The target was a ferritin-like domain-containing protein from Acidobacteriota.

Target sequence: MSQQPAESAESLNTLLRAELAAVVAYQRALRSLDGRLDDDSEQVVGFAAGHQQSVAALQGCIRTLGGVPAARPGTPWSSFILLRDELSVQQLLDAEECGLADYEASLPSFDGEVRELVELELIPRQRQHVTALSRILIDICGV

Starting nanobody, numbered sequentially along the chain: QVQLVESGGGLVQPGRSLRLSCAASGYTFRILSMAWYRQAPGKQRELVASIYSYAPPIYADSVKGRFTISRDNGKNTVYLQMNSLKPEDTAVYYCNVNGSDYWGQGTQVTVSS

Folding the sequences together gives this model.
């Protein structure tokens, strides 16, 4: 029994549970943004799609390692945030930053093609979300 | 080092077709996602299509049903089949390792009567 593939699959499942939570958070965010952030709404749709792509990628990696992909989200992102009349961009940004840190902390657990996908595709996608949400937050808060 | 070389652009009449190619090297081609972007004069660069190893392709609404992204892992090449071309498709088309700073030099597509 190789300890490395099983440990890698479990590390990937931890990331997958976080990505599943992100999908739920963005579904709620999109319902809250309806009609209020026209230009920003298109970016948020893109972020939601990005997390769905990251879910699919992680599921594929886990199966390749002989693991079983997690079916349930982990700790909910914005599901513990009371929805007001408006999206909390700061809370999405905080969650995206935590997700990025988790990816970066997990990277040493991976090698080969799994590491290549995480390092060169999933981490940059997450970083792009952080950058874009930071710009949206600055614009909302103004000067 | 990642290298991307686009080809297949040109001048065509509306309603015609072109096939763009992007030859890739310097990474594990079959694993990483690839995308086509375009930039018209005076406009921001926009996503046209993405292809993944783990999910169905994604297309911009403006090209759905007309453009098809595909890949040949044996040739390390990504294609963009562009059918029913319109003047609005005029742009420089760029190949990209999706989510990265690795870009090709671009290939010009001009659709005019």
């Amino acid at each position: 029994m190789s300890q490395q593939p099983a440990e890698s699959a479990e590390s990937l499942n931890t990331l997958l549970r976080a990505e599943l939570a992100a999908v739920v958070a963005y579904q709620r965010a999109l319902r809250s943004l309806d009609g209020r952030l026209d230009d920003d709404s298109e970016q948020v749709v893109g972020f939601a799609a990005g997390h769905q792509q990251s879910v699919a990628a992680l599921q594929g990696c886990i199966r390749t390692l002989g693991g079983v992909p997690a079916a349930r989200p982990g700790t909910p992102w914005s599901s513990f945030i009371l929805l007001r009349d408006e999206l909390s961009v700061q809370q999405l940004l905080d969650a995206e930053e935590c997700g990025l840190a988790d990816y970066e902390a997990s990277l040493p657990s991976f090698d080969g093609e799994v590491r290549e996908l995480v390092e060169l595709e999933l981490i940059p996608r997450q970083r792009q979300h952080v950058t874009a949400l930071s710009r949206i937050l600055i614009d909302i808060c103004g000067v | 080092q990642v290298q991307l070389v686009e080809s297949g652009g040109g001048l065509v009449q509306p309603g015609r077709s072109l096939r763009l190619s992007c030859a890739a090297s310097g990474y594990t081609f079959r694993i990483l996602s690839m995308a086509w972007y375009r930039q018209a004069p005076g406009k921001q660069r926009e996503l046209v299509a993405s292809i993944y190893s783990y999910a169905p392709p994604i297309y911009a609404d403006s090209v759905k049903g007309r453009f098809t992204i595909s890949r040949d892992n044996g040739k390390n090449t990504v294609y963009l089949q562009m059918n029913s071309l319109k003047p609005e498709d005029t742009a420089v088309y760029y190949c990209n390792v999706n989510g990265s700073d690795y870009w090709g030099q671009g290939t010009q597509v001009t659709v005019s009567s």

All structures and binding changes described here were computational predictions, not experimental observations.

## Variant 1: neighbors in CDR1

L32→F + S33→D probably bound more loosely than the starting design, the model indicated. Binder L32 had rested against target E116, L117 and L120, while S33 hydrogen-bonded to target E121. The nanobody now docked differently, with F32 against target Q27 and L30, and D33 bonded to Q27. An aspartate facing E121 may have been repelled. The starting sequence remained the working design.

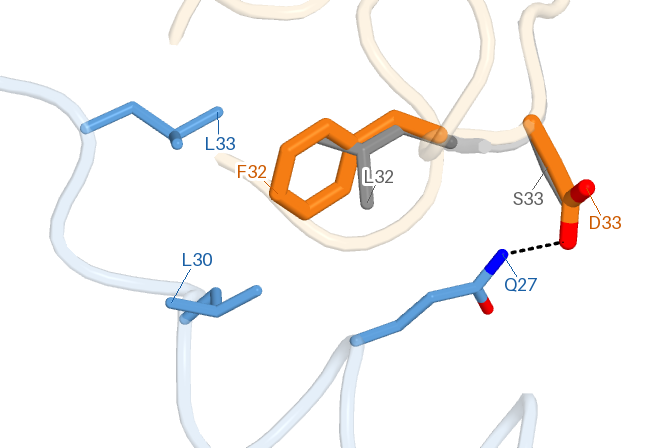
L32→F + S33→D near target Q27, L30 and L33, with the old binder laid onto the new pose (old side chains gray, new orange, target residues blue). Each close-up shows one of several predicted models, with close polar atoms joined by dashes; a bond that most other predictions lack is treated as absent in the text.

## Variant 2: threonine and glycine

Predicted affinity for T28→V + G99→E fell sharply. Binder T28 had hydrogen-bonded to target E116 through both backbone and side chain, and valine lacks the necessary hydroxyl. G99, in CDR3, had only grazed target P124. No reliable docking emerged, and either mutation could have been responsible.

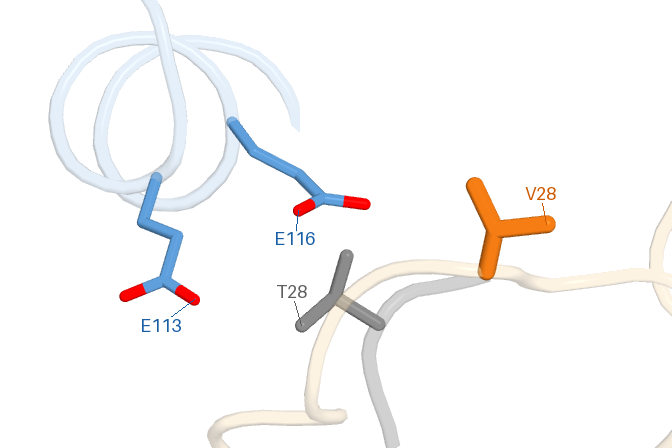
T28→V laid onto the earlier pose, beside target E113 and E116.

## Variant 3: arginine and tyrosine

With R30→L + Y54→Q, the binder was predicted to hold the target far more loosely. Leucine could not reproduce binder R30's salt bridge to target E113. In CDR2, Y54 had lain against target Q53, A56, A57 and E121, hydrogen-bonding to E121 and R125. What replaced these contacts was unclear, since the variant's placement was uncertain.

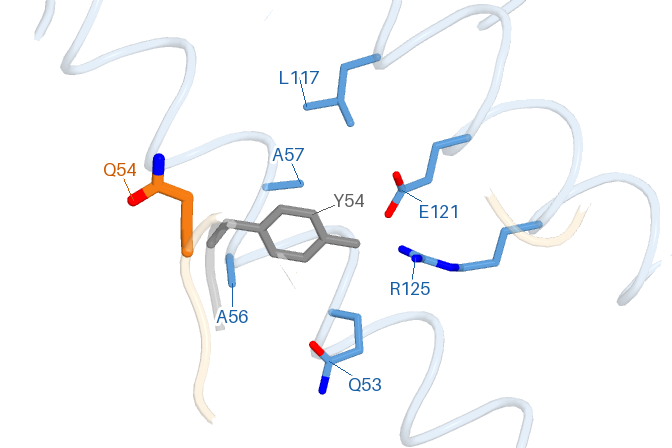
Y54→Q laid onto the earlier pose, near target Q53, A56, A57, E121 and R125.

## Variant 4: the aliphatic pair

I31→A + L32→M appeared to leave predicted affinity much lower. Binder I31 had leaned on target E113 and L117, and together with L32 it covered a partly nonpolar patch. The model could not place the variant dependably. Alanine's shorter reach and methionine's flexibility may have loosened that fit.

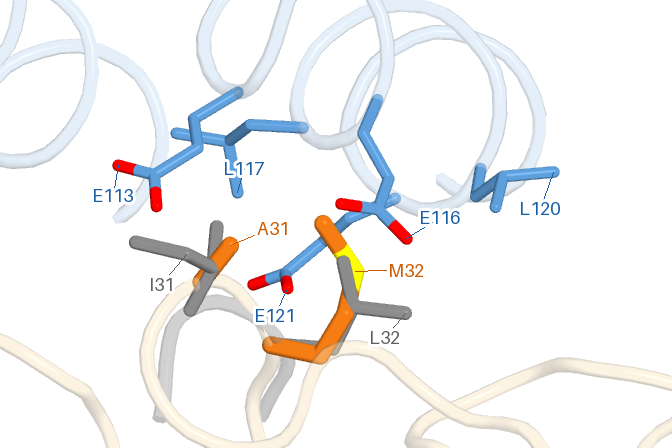
I31→A + L32→M laid onto the earlier pose, near target E113, E116, L117 and L120.

## Variant 5: positions 33 and 99

S33→G + G99→Q was flagged as probably far looser than the working design. The first mutation removed the binder hydroxyl that bonded to target E121, and the second added bulk near target P124. No trustworthy complex was available to separate their effects.

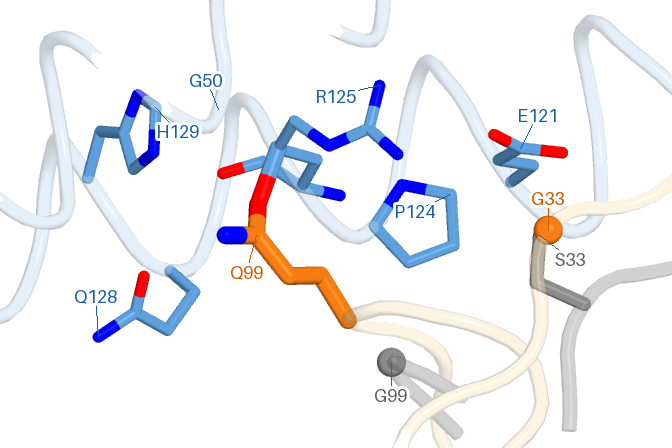
S33→G + G99→Q with target E121, P124, R125 and Q128.

## Variant 6: histidine and glutamate

Predicted affinity for L32→H + Y54→E rose greatly, and this became the working design. Binder H32 preserved leucine's contacts with target E116, L117 and L120, reached E121, and hydrogen-bonded to both glutamates. Its compact ring, with nitrogens able to donate hydrogen bonds, plausibly suited a leucine patch bordered by acids.

Binder E54 had no persistent partner, so the tyrosine's contacts had been dispensable here. Binder Y52 moved from target Q53 to A56 and A57, S50 gained a hydrogen bond to Q53, and S33 lost its side-chain bond to E121. The contacts pointed to histidine, but neither mutation was tested alone.

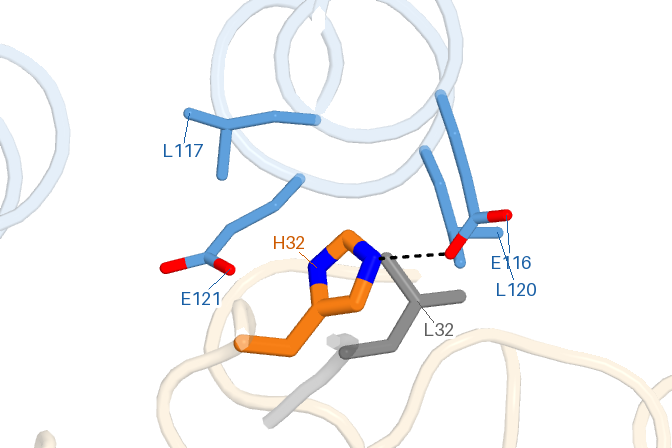
L32→H among target E116, L117, L120 and E121.

## Variant 7: tyrosine and aspartate

As for H32→Y + G99→D, modelled binding was far looser, with no convincing orientation. Tyrosine may have been too long to repeat binder H32's bonds to target E116 and E121. Aspartate also put a charge where glycine had skimmed target P124 and R125.

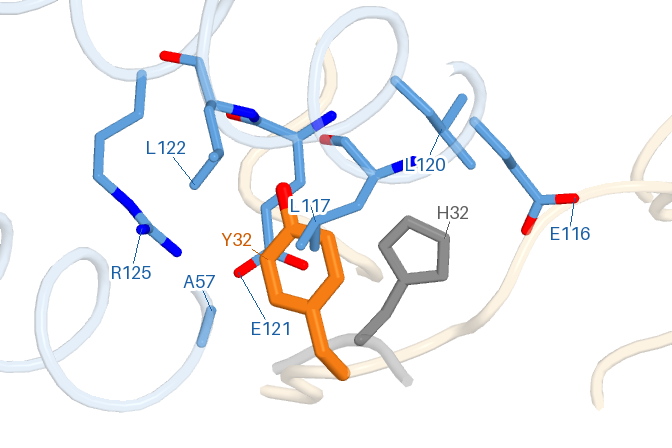
H32→Y laid onto the earlier pose, near target E116, L117, L120 and E121.

## Variant 8: either side of G99

N98→H + S100→W seemed to leave computed affinity higher, and both mutations were carried forward. Binder H98 gave up asparagine's hydrogen bond to target Q53 but kept the backbone bond to R125, and settled against A49, G50 and R125. Where S100 had scarcely met target L120 and P124, W100 lay against L120 and hydrogen-bonded to its backbone.

Binder Y102 lost contact with L120, while S33 gained side-chain bonds to target E121 and R125, and S50 nestled against Q53. The new rings probably covered the helical surface more fully, although their separate contributions were unknown.

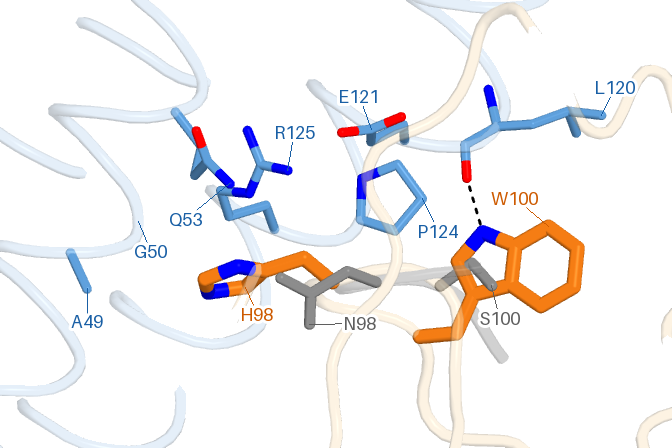
N98→H + S100→W with target A49, G50, L120 and R125.

## Variant 9: glutamine and serine

H98→Q + G99→S was computed as probably much looser than the working design. Binder Q98 only brushed target A49, G50 and R125, and the backbone bond to R125 disappeared. S99 made closer contact with target P124, apparently without compensating. A flat ring may have fitted this surface better than a flexible amide.

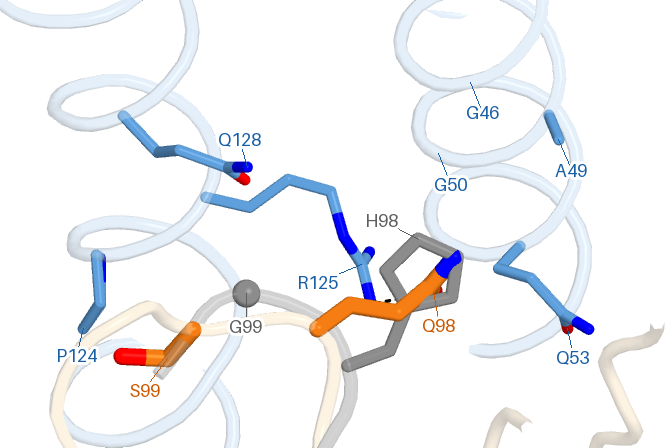
H98→Q + G99→S near target A49, G50, P124 and R125.

## Variant 10: proline and arginine

Predicted affinity for S33→P + Y52→R dropped steeply, and the docking became unreliable. Proline has neither a hydroxyl nor a backbone NH, so it lacked binder S33's means of donating hydrogen bonds to target E121. Arginine replaced a ring resting on target A56 and A57, which offered no complementary charge.

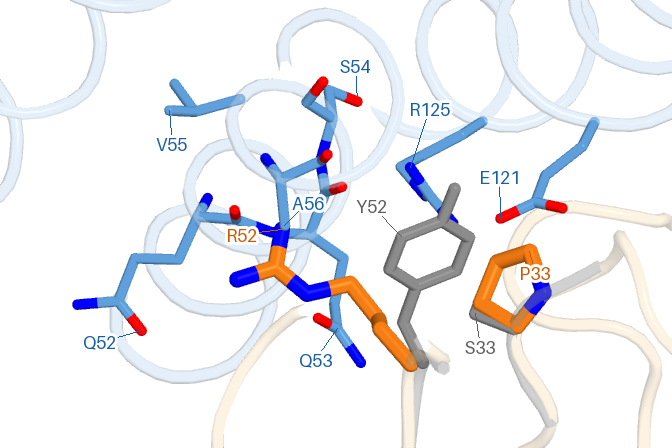
S33→P + Y52→R laid onto the earlier pose, near target Q53, A56, E121 and R125.

## Variant 11: valine and aspartate

With S33→V + G99→D, the binder was expected to bind far more weakly, and found no well-defined placement. Valine could not reproduce serine's side-chain bonds to target E121 and R125. Aspartate at binder position 99 again accompanied a large loss, despite the nearby positive charge of target R125.

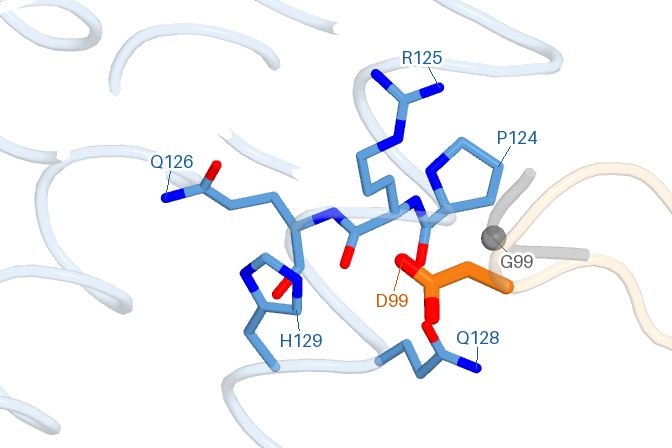
G99→D laid onto the earlier pose, near target P124, R125 and Q128.

## Variant 12: two arginines

S50→R + G99→R appeared to leave modelled affinity far lower. Binder S50 had fitted against target Q53 and hydrogen-bonded to it, while G99 lay close to target P124, R125 and Q128. Long, charged side chains may have crowded either site, but the geometry was too uncertain to tell.

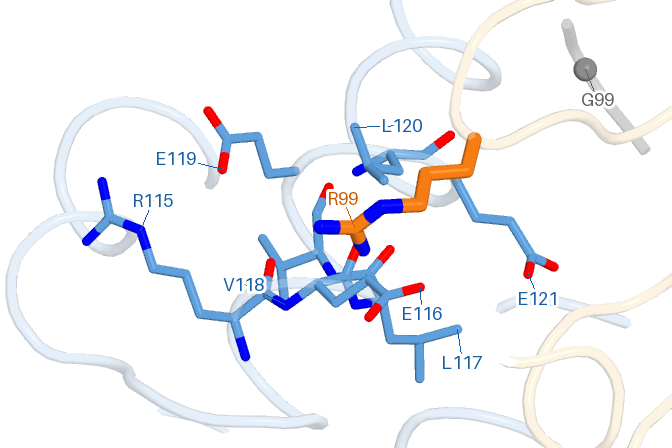
G99→R laid onto the earlier pose, with target residues R115 through E121.

## Variant 13: glutamate and isoleucine

R30→E + Y52→I was flagged by the model as probably much looser than the working design. Binder I52 kept tyrosine's contacts with target A56 and A57, whereas E30 lost the salt bridge to target E113 and found no lasting partner. Charge reversal was the likelier cause, consistent with the earlier loss involving R30→L.

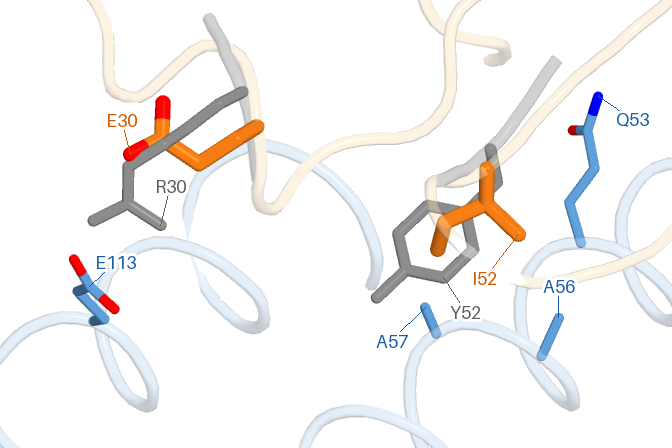
R30→E + Y52→I with target A56, A57 and E113.

## Variant 14: positions 28 and 58

Predicted affinity for T28→R + I58→G went far down, without a credible docked arrangement. Although arginine complements an acid, it may not have matched binder T28's short-range bonding to target E116. Glycine also removed the CDR2 side chain that had covered target A49, Q52 and Q53.

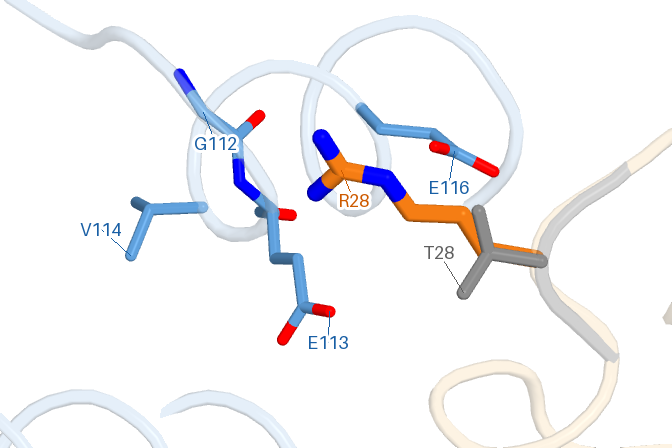
T28→R laid onto the earlier pose, near target E113 and E116.

## Variant 15: positions 27 and 33

As for Y27→I + S33→R, predicted binding was far looser and the orientation unresolved. Binder Y27 had been only marginally in contact with target E116. Arginine at position 33 could in principle pair with target E121, but may have been too large and been repelled by target R125.

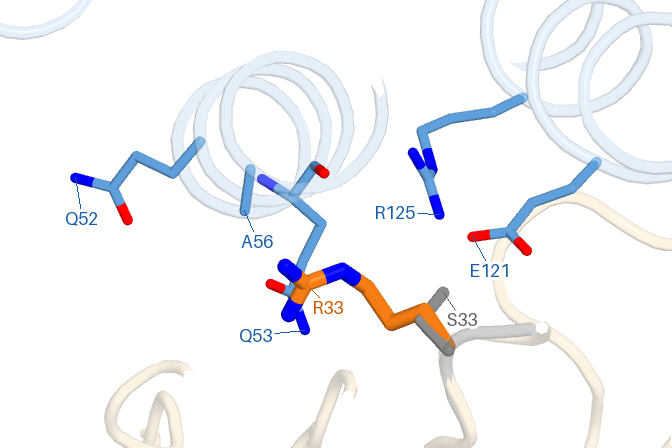
S33→R laid onto the earlier pose, near target Q53, E121 and R125.

## What the target favored

Variant 8 was the best design overall, carrying L32→H + Y54→E + N98→H + S100→W. It had a confidently modelled interface and was predicted to bind far more tightly than the starting nanobody.

Final sequence: QVQLVESGGGLVQPGRSLRLSCAASGYTFRIHSMAWYRQAPGKQRELVASIYSEAPPIYADSVKGRFTISRDNGKNTVYLQMNSLKPEDTAVYYCNVHGWDYWGQGTQVTVSS

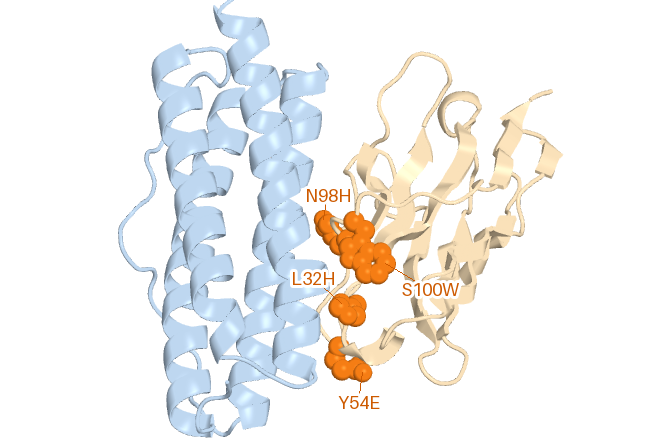
The final complex, with the target pale blue, the binder pale orange and the mutated side chains as orange spheres.

The predictions favored a CDR1 matched to the target's acidic helix: a short hydroxyl side chain at binder position 28 for E116, a positive charge at 30 for E113, an aliphatic group at 31, histidine at 32 between E116 and E121, and serine at 33 for E121 and R125.

In CDR2, they favored a small polar residue at 50 for target Q53, with hydrophobic bulk at 52 and 58 over the surface from A49 to A57. Position 54 needed no direct contact. In CDR3, V97 met target E121, and rings at 98 and 100 covered A49, G50, R125 and L120. Framework E46 lay near the like-charged target E42, an untested possible drawback.

The predictions argued against removing the charge at 30, placing larger aromatics at 32, or replacing S33 or G99. Because mutations always came in pairs, these preferences remained inferences about individual positions.